# Designing a minibinder against a TIGR04076 family protein

The target is a TIGR04076 family protein, or possibly one domain of it. Its binding site is a helical surface flanked by loops, and the binder is a 64-residue helical miniprotein. All structures here are computed, so read every effect on binding as a prediction, not a measurement.

Target sequence: MGKINYSIEIEIFKGSGCDHHRIGEKFNYPEDIGKICPWLLDSINSMVRVLQFGGILPWKYQNTEYEKELNTDGTTTEFVRCPDPTNSGIVAKIMRRKLAEPKEVCWS

Starting binder: SFSFREVMREVLRELEKIKGMSQEDKASSIFRIAKRLKKEYGLSNFEFNIIMDIMFYIVFYKDN

The two are predicted to dock like this:
């Protein structure tokens, strides 16, 4: 039915006050989700579902450092702040890249 | 108050409207629908994520 046409990489883009992550860390989604702070994952999961299947989230972030990249091959970026209300300031960058071989979803 | 049954009725109705779209447009529309329903029914973040997961399951993972 659906095909996962894109790989997802998560990068810790900003925020120096987090006890769990350091700026510059990168993770493959879903392979590395056990290494990602569960609070941050709460912000990421629904966005990744849209992105993996080729959807586009509505925000463009025009004229900011978060401005959406969207290439003709479907490679694109999104940014999300973790839900921690403190001064953590962590911002994750979600980059999707087109897979050479789409993955079919199935339960077996 | 509203019920989960009422929210799910709306979910199924909205999913029928997008049935003919491309996979990419379906994925974008699911997010838009979930955000609208969150506001309309006052859903918590937990409930929002549940309906997001259900919609993706129905559209992309459920047996053909």
């Amino acid at each position: 039915m659906g095909k996962i046409n894109y790989s997802i990489e998560i990068e810790i883009f900003k925020g120096s006050g987090c006890d769990h992550h350091r700026i510059g860390e990168k993770f493959n989604y879903p392979e590395d989700i056990g290494k990602i702070c569960p609070w941050l994952l709460d912000s990421i999961n629904s966005m990744v579902r849209v992105l993996q299947f080729g959807g586009i989230l509505p925000w463009k972030y025009q004229n900011t450092e978060y401005e959406k990249e969207l290439n003709t091959d479907g490679t694109t970026t999104e940014f999300v702040r973790c839900p921690d209300p403190t001064n953590s300031g962590i911002v994750a960058k979600i980059m999707r890249r087109k897979l050479a071989e789409p993955k079919e979803v199935c339960w077996s | 108050s509203f019920s989960f049954r009422e929210v799910m009725r709306e979910v199924l109705r909205e999913l029928e409207k997008i049935k003919g779209m491309s996979q990419e447009d379906k994925a974008s529309s699911i997010f838009r629908i979930a955000k609208r329903l969150k506001k309309e029914y006052g859903l918590s973040n937990f409930e929002f994520n549940i309906i997001m997961d259900i919609m993706f399951y129905i559209v992309f993972y459920k047996d053909n």

The target's helical surface presents D42, S46, R49, V50 and F53. Around it lie the N-terminal residues, the loop from G54 to W59, and a C-terminal stretch that includes V105 and W107. The binder meets this site with its helices 2 and 3. Every substitution is in the binder, and each candidate is built from the running best and compared with it.

## The rim near target W59 and S46

K35, in binder helix 2, only grazes target W59. What does K to N at position 35 do?

Computed binding stays about level, and the starting design remains the running best. The asparagine has no lasting contact with the target, which suggests that the lysine's glancing touch contributes little.

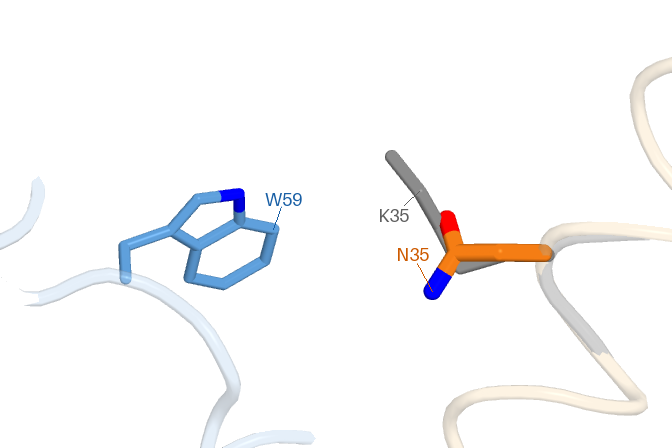
K to N at position 35 beside target W59, with the old side chain in gray, the new one in orange and target residues in blue. Here and below, any dashes link polar atoms that lie close in one sampled model; some don't hold up in repeat predictions, and the text doesn't count them.

F48, in helix 3, brushes target S46. How does the design respond to F to W at position 48?

It is a poorer predicted binder, and the substitution is dropped. The model cannot place this candidate on the target with confidence. The larger ring may be hard to accommodate, but there are no reliable contacts to confirm that.

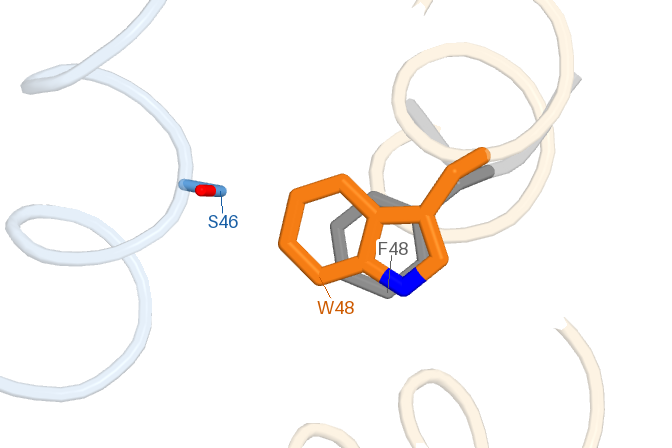
F to W at position 48, with target S46.

The next candidate combines K to M at position 35, N to Q at position 45 and F to R at position 46. The lysine skims target W59, while N45 and F46, in helix 3, have no stable partner on the target. What happens?

Computed binding goes up sharply, and all three substitutions enter the running best. M35 rests against target W59, Q45 lightly touches target D42, and R46 has no consistent contact in this model. A flexible, nonpolar methionine suits a tryptophan ring and may account for some of the gain, but the three effects cannot be separated.

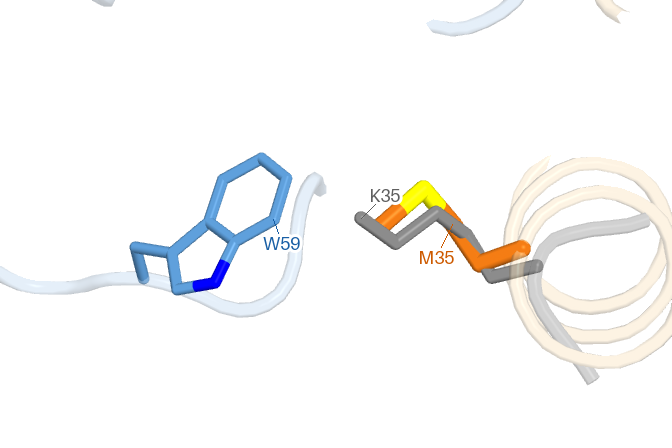
K to M at position 35, with target W59.

## The helical face around target R49 and F53

Q23, in helix 2, hydrogen bonds to the backbone of target K3 and F53 and leans on F53. Binder F48 grazes target S46, and F56, in helix 3, covers target R49, V50 and F53. What comes of Q to Y at position 23, F to Q at position 48 and F to E at position 56?

The candidate is far less likely to bind, by the model, and is set aside. It has no dependable docked arrangement. Placing a charge against the nonpolar V50 and F53 of the target is a plausible cause, as is losing the glutamine's hydrogen bonding, though no substitution is isolated.

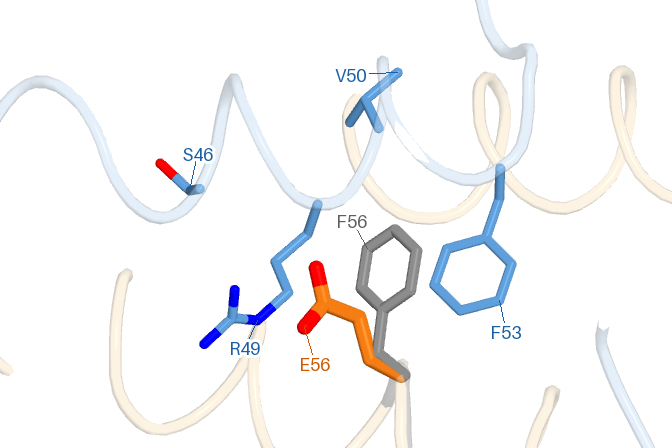
F to E at position 56, laid onto the earlier design's pose, with target S46, R49, V50 and F53.

Consider F to A at position 56 with F to Y at position 60. F56 spans target R49, V50 and F53. F60, a helical turn later, lies against target G2 and F53 and forms a backbone-to-backbone hydrogen bond with G2. How does the pair fare?

It underperforms in silico and is not kept. A56 reaches only target R49. Y60 retains the bond to target G2, adds one to the backbone of target R49, and touches target F53 and W107. Nearby, binder A27 picks up target F53, while binder Y61 leaves target F53 and V105 for M1. The new contacts probably cannot repay the nonpolar surface lost at position 56, although the tyrosine may carry its own cost.

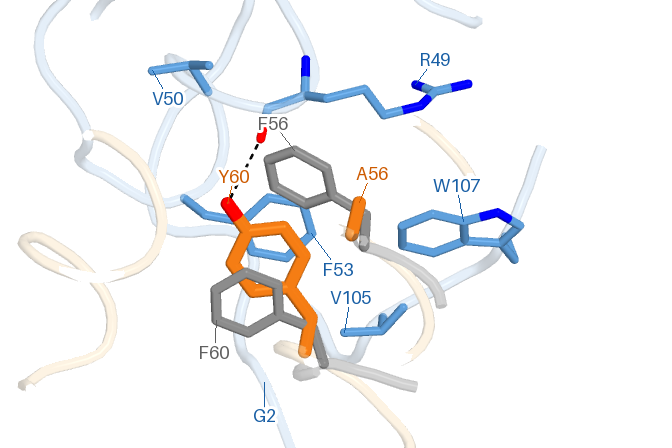
F to Y at position 60 and F to A at position 56, with target G2, R49, V50, F53, V105 and W107.

E14, in helix 1, lies away from the target, and M52, in helix 3, sits against target S46. What is the effect of E to D at position 14 with M to I at position 52?

This candidate is a better predicted binder, and both substitutions are carried forward. D14 stays out of the interface, I52 keeps the S46 contact, and binder F31 now reaches target S46 too. The stiffer, branched isoleucine may let the helices settle more closely on the target, though an indirect contribution from D14 is possible.

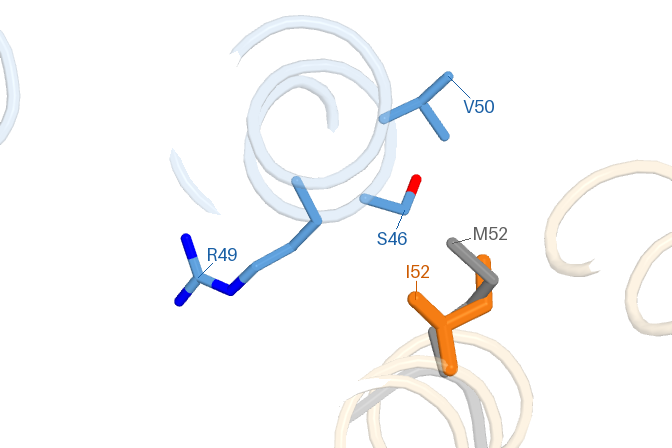
M to I at position 52, with target S46, R49 and V50.

D53, in helix 3, forms a salt bridge with target R49. What follows from D to E at position 53?

The score hardly moves, so the running best keeps its aspartate. E53 preserves the salt bridge, while binder F60 gains target W107 and binder Y61 loses target F53 and V105. The long, flexible arginine can apparently pair with an acid of either length.

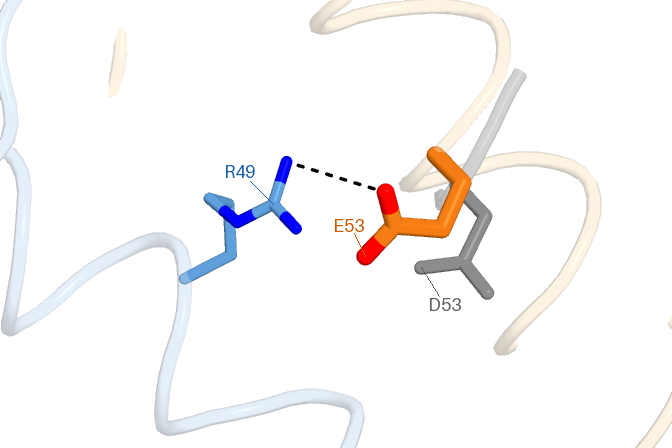
D to E at position 53, with target R49.

## The loops flanking the helix

S28, in helix 2, hydrogen bonds to the backbone of target I56. Binder D53 pairs with target R49, and Y61, at the end of helix 3, contacts target F53 and V105. How does a candidate with S to T at position 28, D to E at position 53 and Y to V at position 61 compare?

It is inferior by the score and is discarded. T28 and E53 maintain the old polar interactions, but V61 touches target W107 in place of the tyrosine's partners. Binder N64 gains a hydrogen bond to the backbone of target M1. Since the glutamate is neutral alone and the threonine keeps its bond, suspicion falls on the valine.

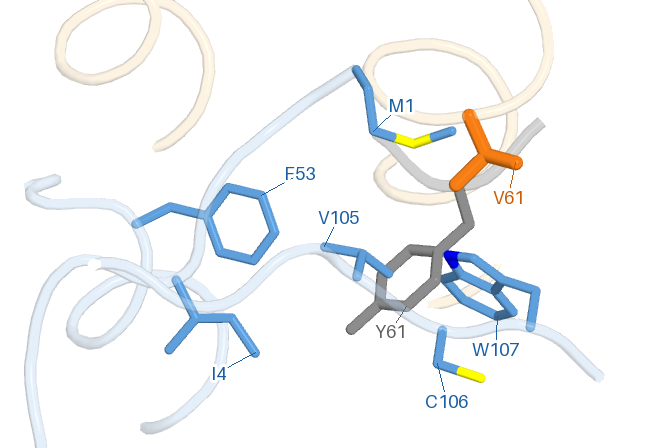
Y to V at position 61, with target M1, I4, F53, V105, C106 and W107.

What does Y to V at position 61 do alone, with the tyrosine again starting against target F53 and V105?

Computed binding goes down, and Y61 stays. The valine touches target V105 and W107 but misses F53. That missing contact is unlikely to be the whole explanation, because the candidate with only E53 loses it without penalty. Valine's smaller surface and weaker preference for helices may also matter.

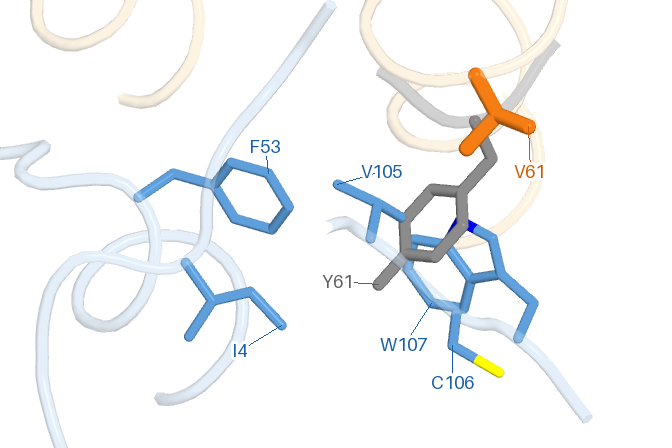
Y to V at position 61, with target I4, F53, V105, C106 and W107.

F31, in helix 2, sits among target S46, V50, L57, P58 and W59. What is the result of F to N at position 31?

The design becomes a poorer predicted binder, so the phenylalanine is retained. N31 reaches only target V50 and L57. A small polar amide probably leaves this largely hydrophobic hollow underfilled, and it gains no hydrogen bond to the target in return.

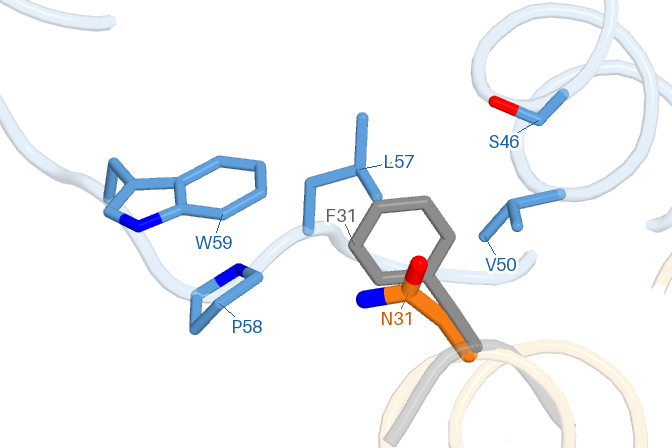
F to N at position 31, with target S46, V50, L57, P58 and W59.

Binder F60 touches target G2 and F53, and its backbone bonds to that of G2. How does F to I at position 60 turn out?

By the model, this candidate is less likely to bind, and it goes no further. I60 keeps target F53 but loses both the packing and the hydrogen bond with G2, while binder Q45 moves against target D42. The flat ring may help hold the target's N-terminus where the backbones can pair, which a branched side chain seems less able to do.

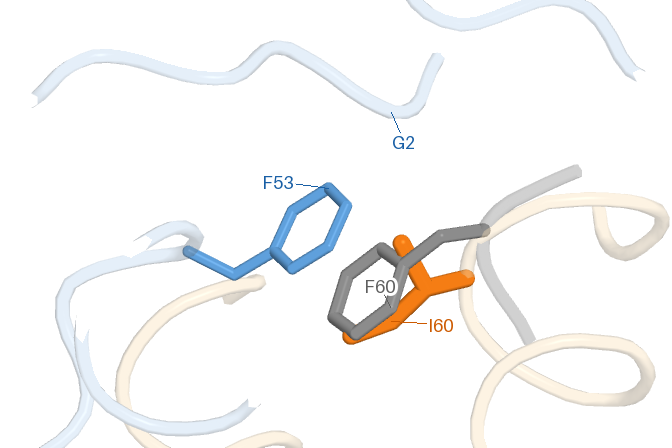
F to I at position 60, with target G2 and F53.

## Polar contacts at target D42, R49 and I56

In the running best, N49 of helix 3 hydrogen bonds to the backbone of target D42. What does N to R at position 49 bring?

Computed binding drops steeply, and the asparagine stays. Binder R49 forms a salt bridge with target D42, but the backbone bond disappears and binder F31 loses target S46. The long arginine may disturb a close fit that the short amide allows. Complementary charge alone does not guarantee a predicted gain.

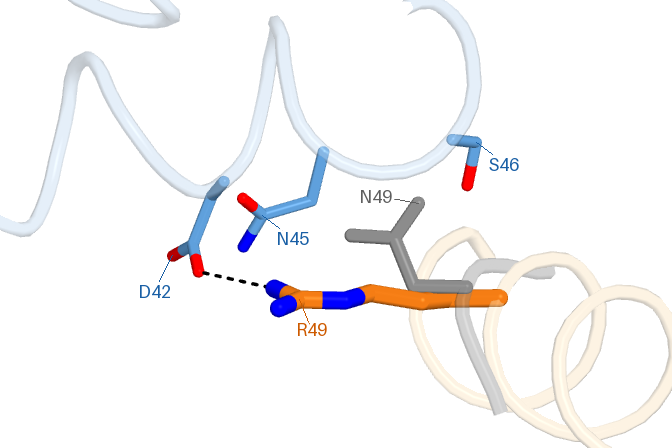
N to R at position 49, with target D42, N45 and S46.

Binder S28 bonds to the backbone of target I56, and binder D53 pairs with target R49. What happens with S to T at position 28 and D to E at position 53, this time alongside Y61?

The candidate is roughly tied in silico, and the running best is unchanged. Both polar interactions survive. Binder F56 and F60 gain target W107, while Y61 loses target F53 and V105. Keeping the hydroxyl and the acid seems sufficient, and the result points to the valine as the liability when these two are combined with V61.

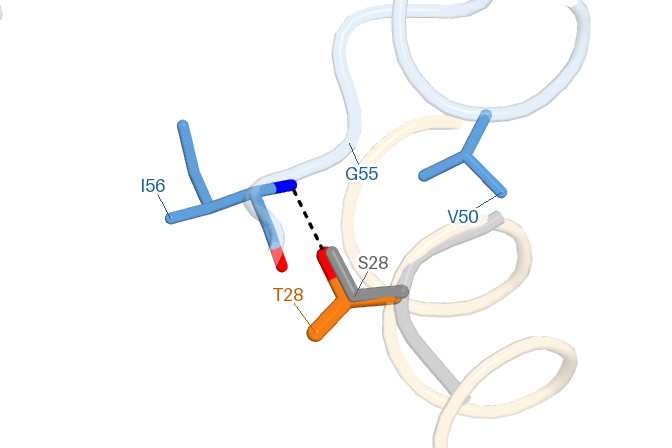
S to T at position 28, with target V50, G55 and I56.

Binder M35 now lies against target P58 and W59, N49 bonds to the backbone of target D42, and D53 pairs with target R49. Where do M to E at position 35, N to Y at position 49 and D to F at position 53 lead?

They give a much poorer predicted binder, and none is kept. E35 merely skims its loop. Y49 keeps the backbone bond and presses on target D42 and S46, while binder F53 trades the salt bridge for contact with target W107. Binder F31 loses target S46, and binder Y61 loses target F53 and V105. Weaker loop packing, extra bulk at position 49 and the missing acid could each contribute.

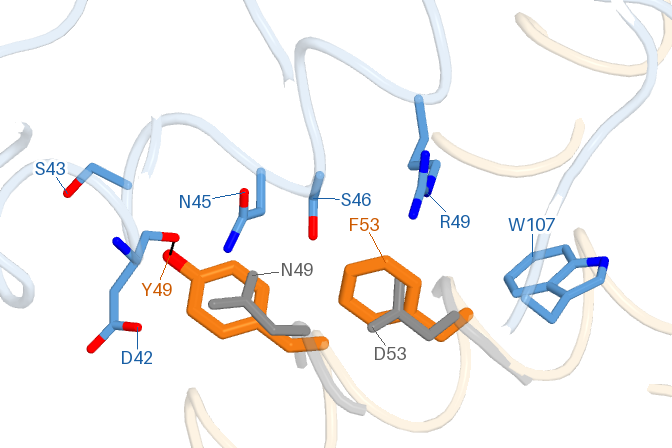
N to Y at position 49 and D to F at position 53, with target D42, S43, N45, S46, R49 and W107.

## Packing along binder helices 2 and 3

A34, in helix 2, makes no sustained contact with the target. What does A to G at position 34 do?

The candidate outperforms the running best in silico and takes its place. G34 has no target contact either, so the contacts do not explain the gain. Glycine usually destabilizes helices, but removing a methyl group here might let the neighboring F31 and M35 settle differently.

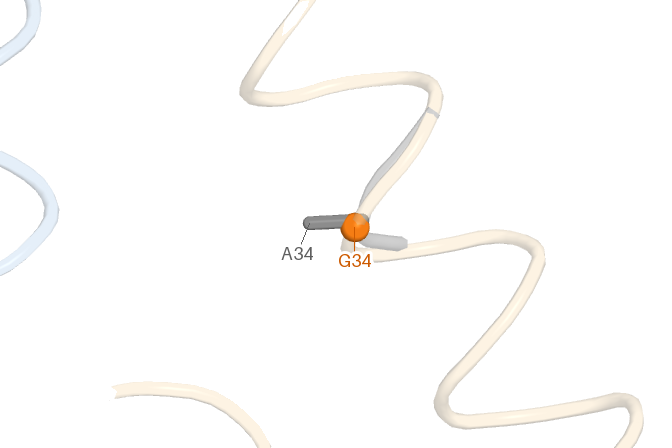
A to G at position 34, with no target residue close enough to be drawn.

In the new running best, R46 lies against target D42 and forms a salt bridge with it. Binder I52 touches target S46, and binder F56 covers target R49, V50 and F53. What about R to E at position 46, I to L at position 52 and F to L at position 56?

Computed binding goes down, and the substitutions are dropped. E46 loses hold of the target, L52 keeps target S46, and L56 keeps target R49 and F53 but misses V50. Binder M35 also slips off target P58. An acid near target D42 and a smaller side chain over V50 are both plausible costs, with neither isolated.

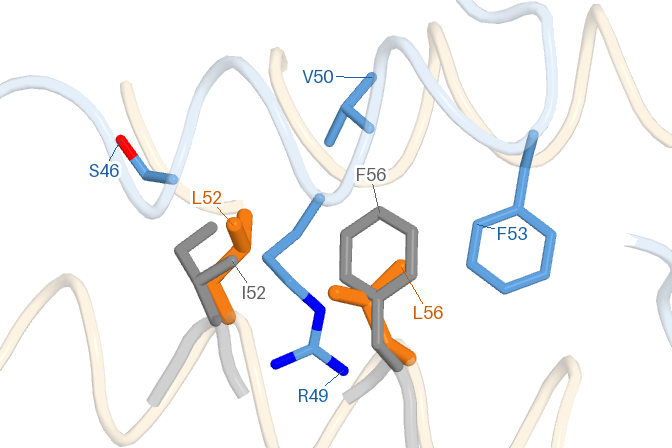
F to L at position 56 and I to L at position 52, with target S46, R49, V50 and F53.

Binder F48 now rests on target S46, F60 engages target G2 and F53, and Y61 touches target F53 and V105. How does the design take F to N at position 48, F to L at position 60 and Y to F at position 61?

It is markedly inferior by the score and is not adopted. N48 leaves the interface. L60 preserves the old contacts, including the backbone bond, and F61 shifts to target V105 and W107. Binder F31 loses target S46, and binder M35 loses target P58. The fit seems to loosen in several places, so no single substitution can be blamed.

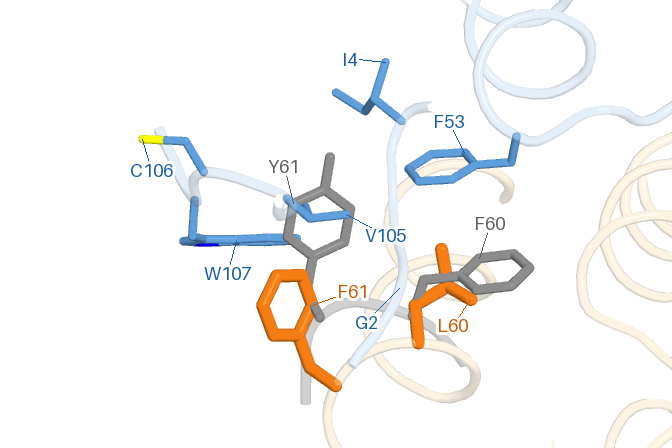
Y to F at position 61 and F to L at position 60, with target G2, I4, F53, V105, C106 and W107.

Binder F31 now contacts target M47 as well as S46, V50, L57, P58 and W59. Binder F60 meets target G2 and F53, and Y61 meets target F53 and V105. What results from F to I at position 31, F to L at position 60 and Y to L at position 61?

The candidate underperforms badly in silico and is set aside. I31 reaches only target V50 and L57, L60 keeps only target F53, and L61 has no stable partner. Binder N49 gains a hydrogen bond to target S46. All three replacements are hydrophobic, so their combined cost suggests that the size and shape of the rings matter.

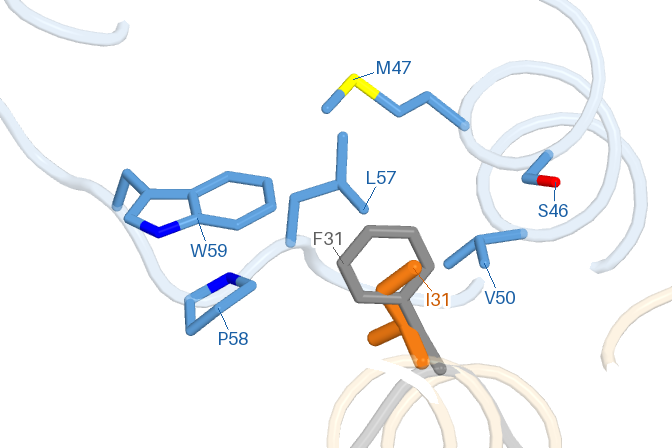
F to I at position 31, with target S46, M47, V50, L57, P58 and W59.

## What the target asks of a binder

The overall best is the candidate that introduces G34. It also carries D14, M35, Q45, R46 and I52. It is a far better predicted binder than the starting design, and its interface is modelled with confidence.

Final binder: SFSFREVMREVLRDLEKIKGMSQEDKASSIFRIGMRLKKEYGLSQREFNIIIDIMFYIVFYKDN

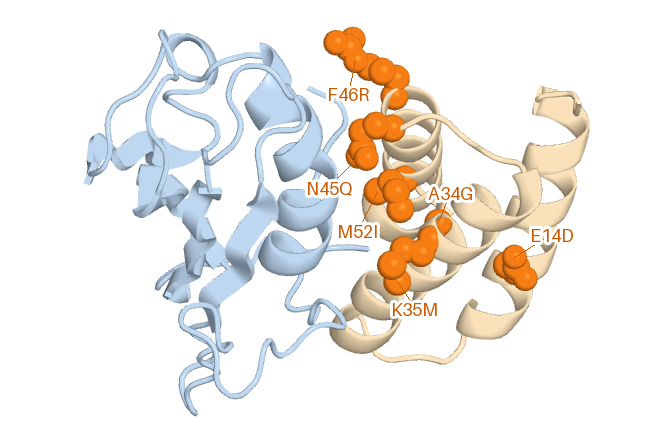
The final complex, with the target in pale blue, the binder in pale orange and the side chains that differ from the start as orange spheres.

The predictions favor an aromatic core on the binder: F31 in the hollow between the target's helix and its L57 to W59 loop, F56 across target R49, V50 and F53, and F60 and Y61 toward the target's termini. Single substitutions support positions 31, 60 and 61, while the case for position 56 rests on combinations. Around this core, the favored design has nonpolar M35 against target P58 and W59, F48 and I52 against target S46, and glycine at position 34 for reasons the contacts leave open.

The favored polar contacts are a small hydroxyl at position 28 for the backbone of target I56, an acid of either length at position 53 for target R49, and a short amide at position 49 for the backbone of target D42. Binder Q45 and R46 also engage target D42, and Q23 bonds to the backbone of target K3 and F53, though none of these three is tested alone.

The predictions argue against smaller or polar replacements for the core rings, tryptophan at position 48, and arginine at position 49, even though that arginine makes a salt bridge.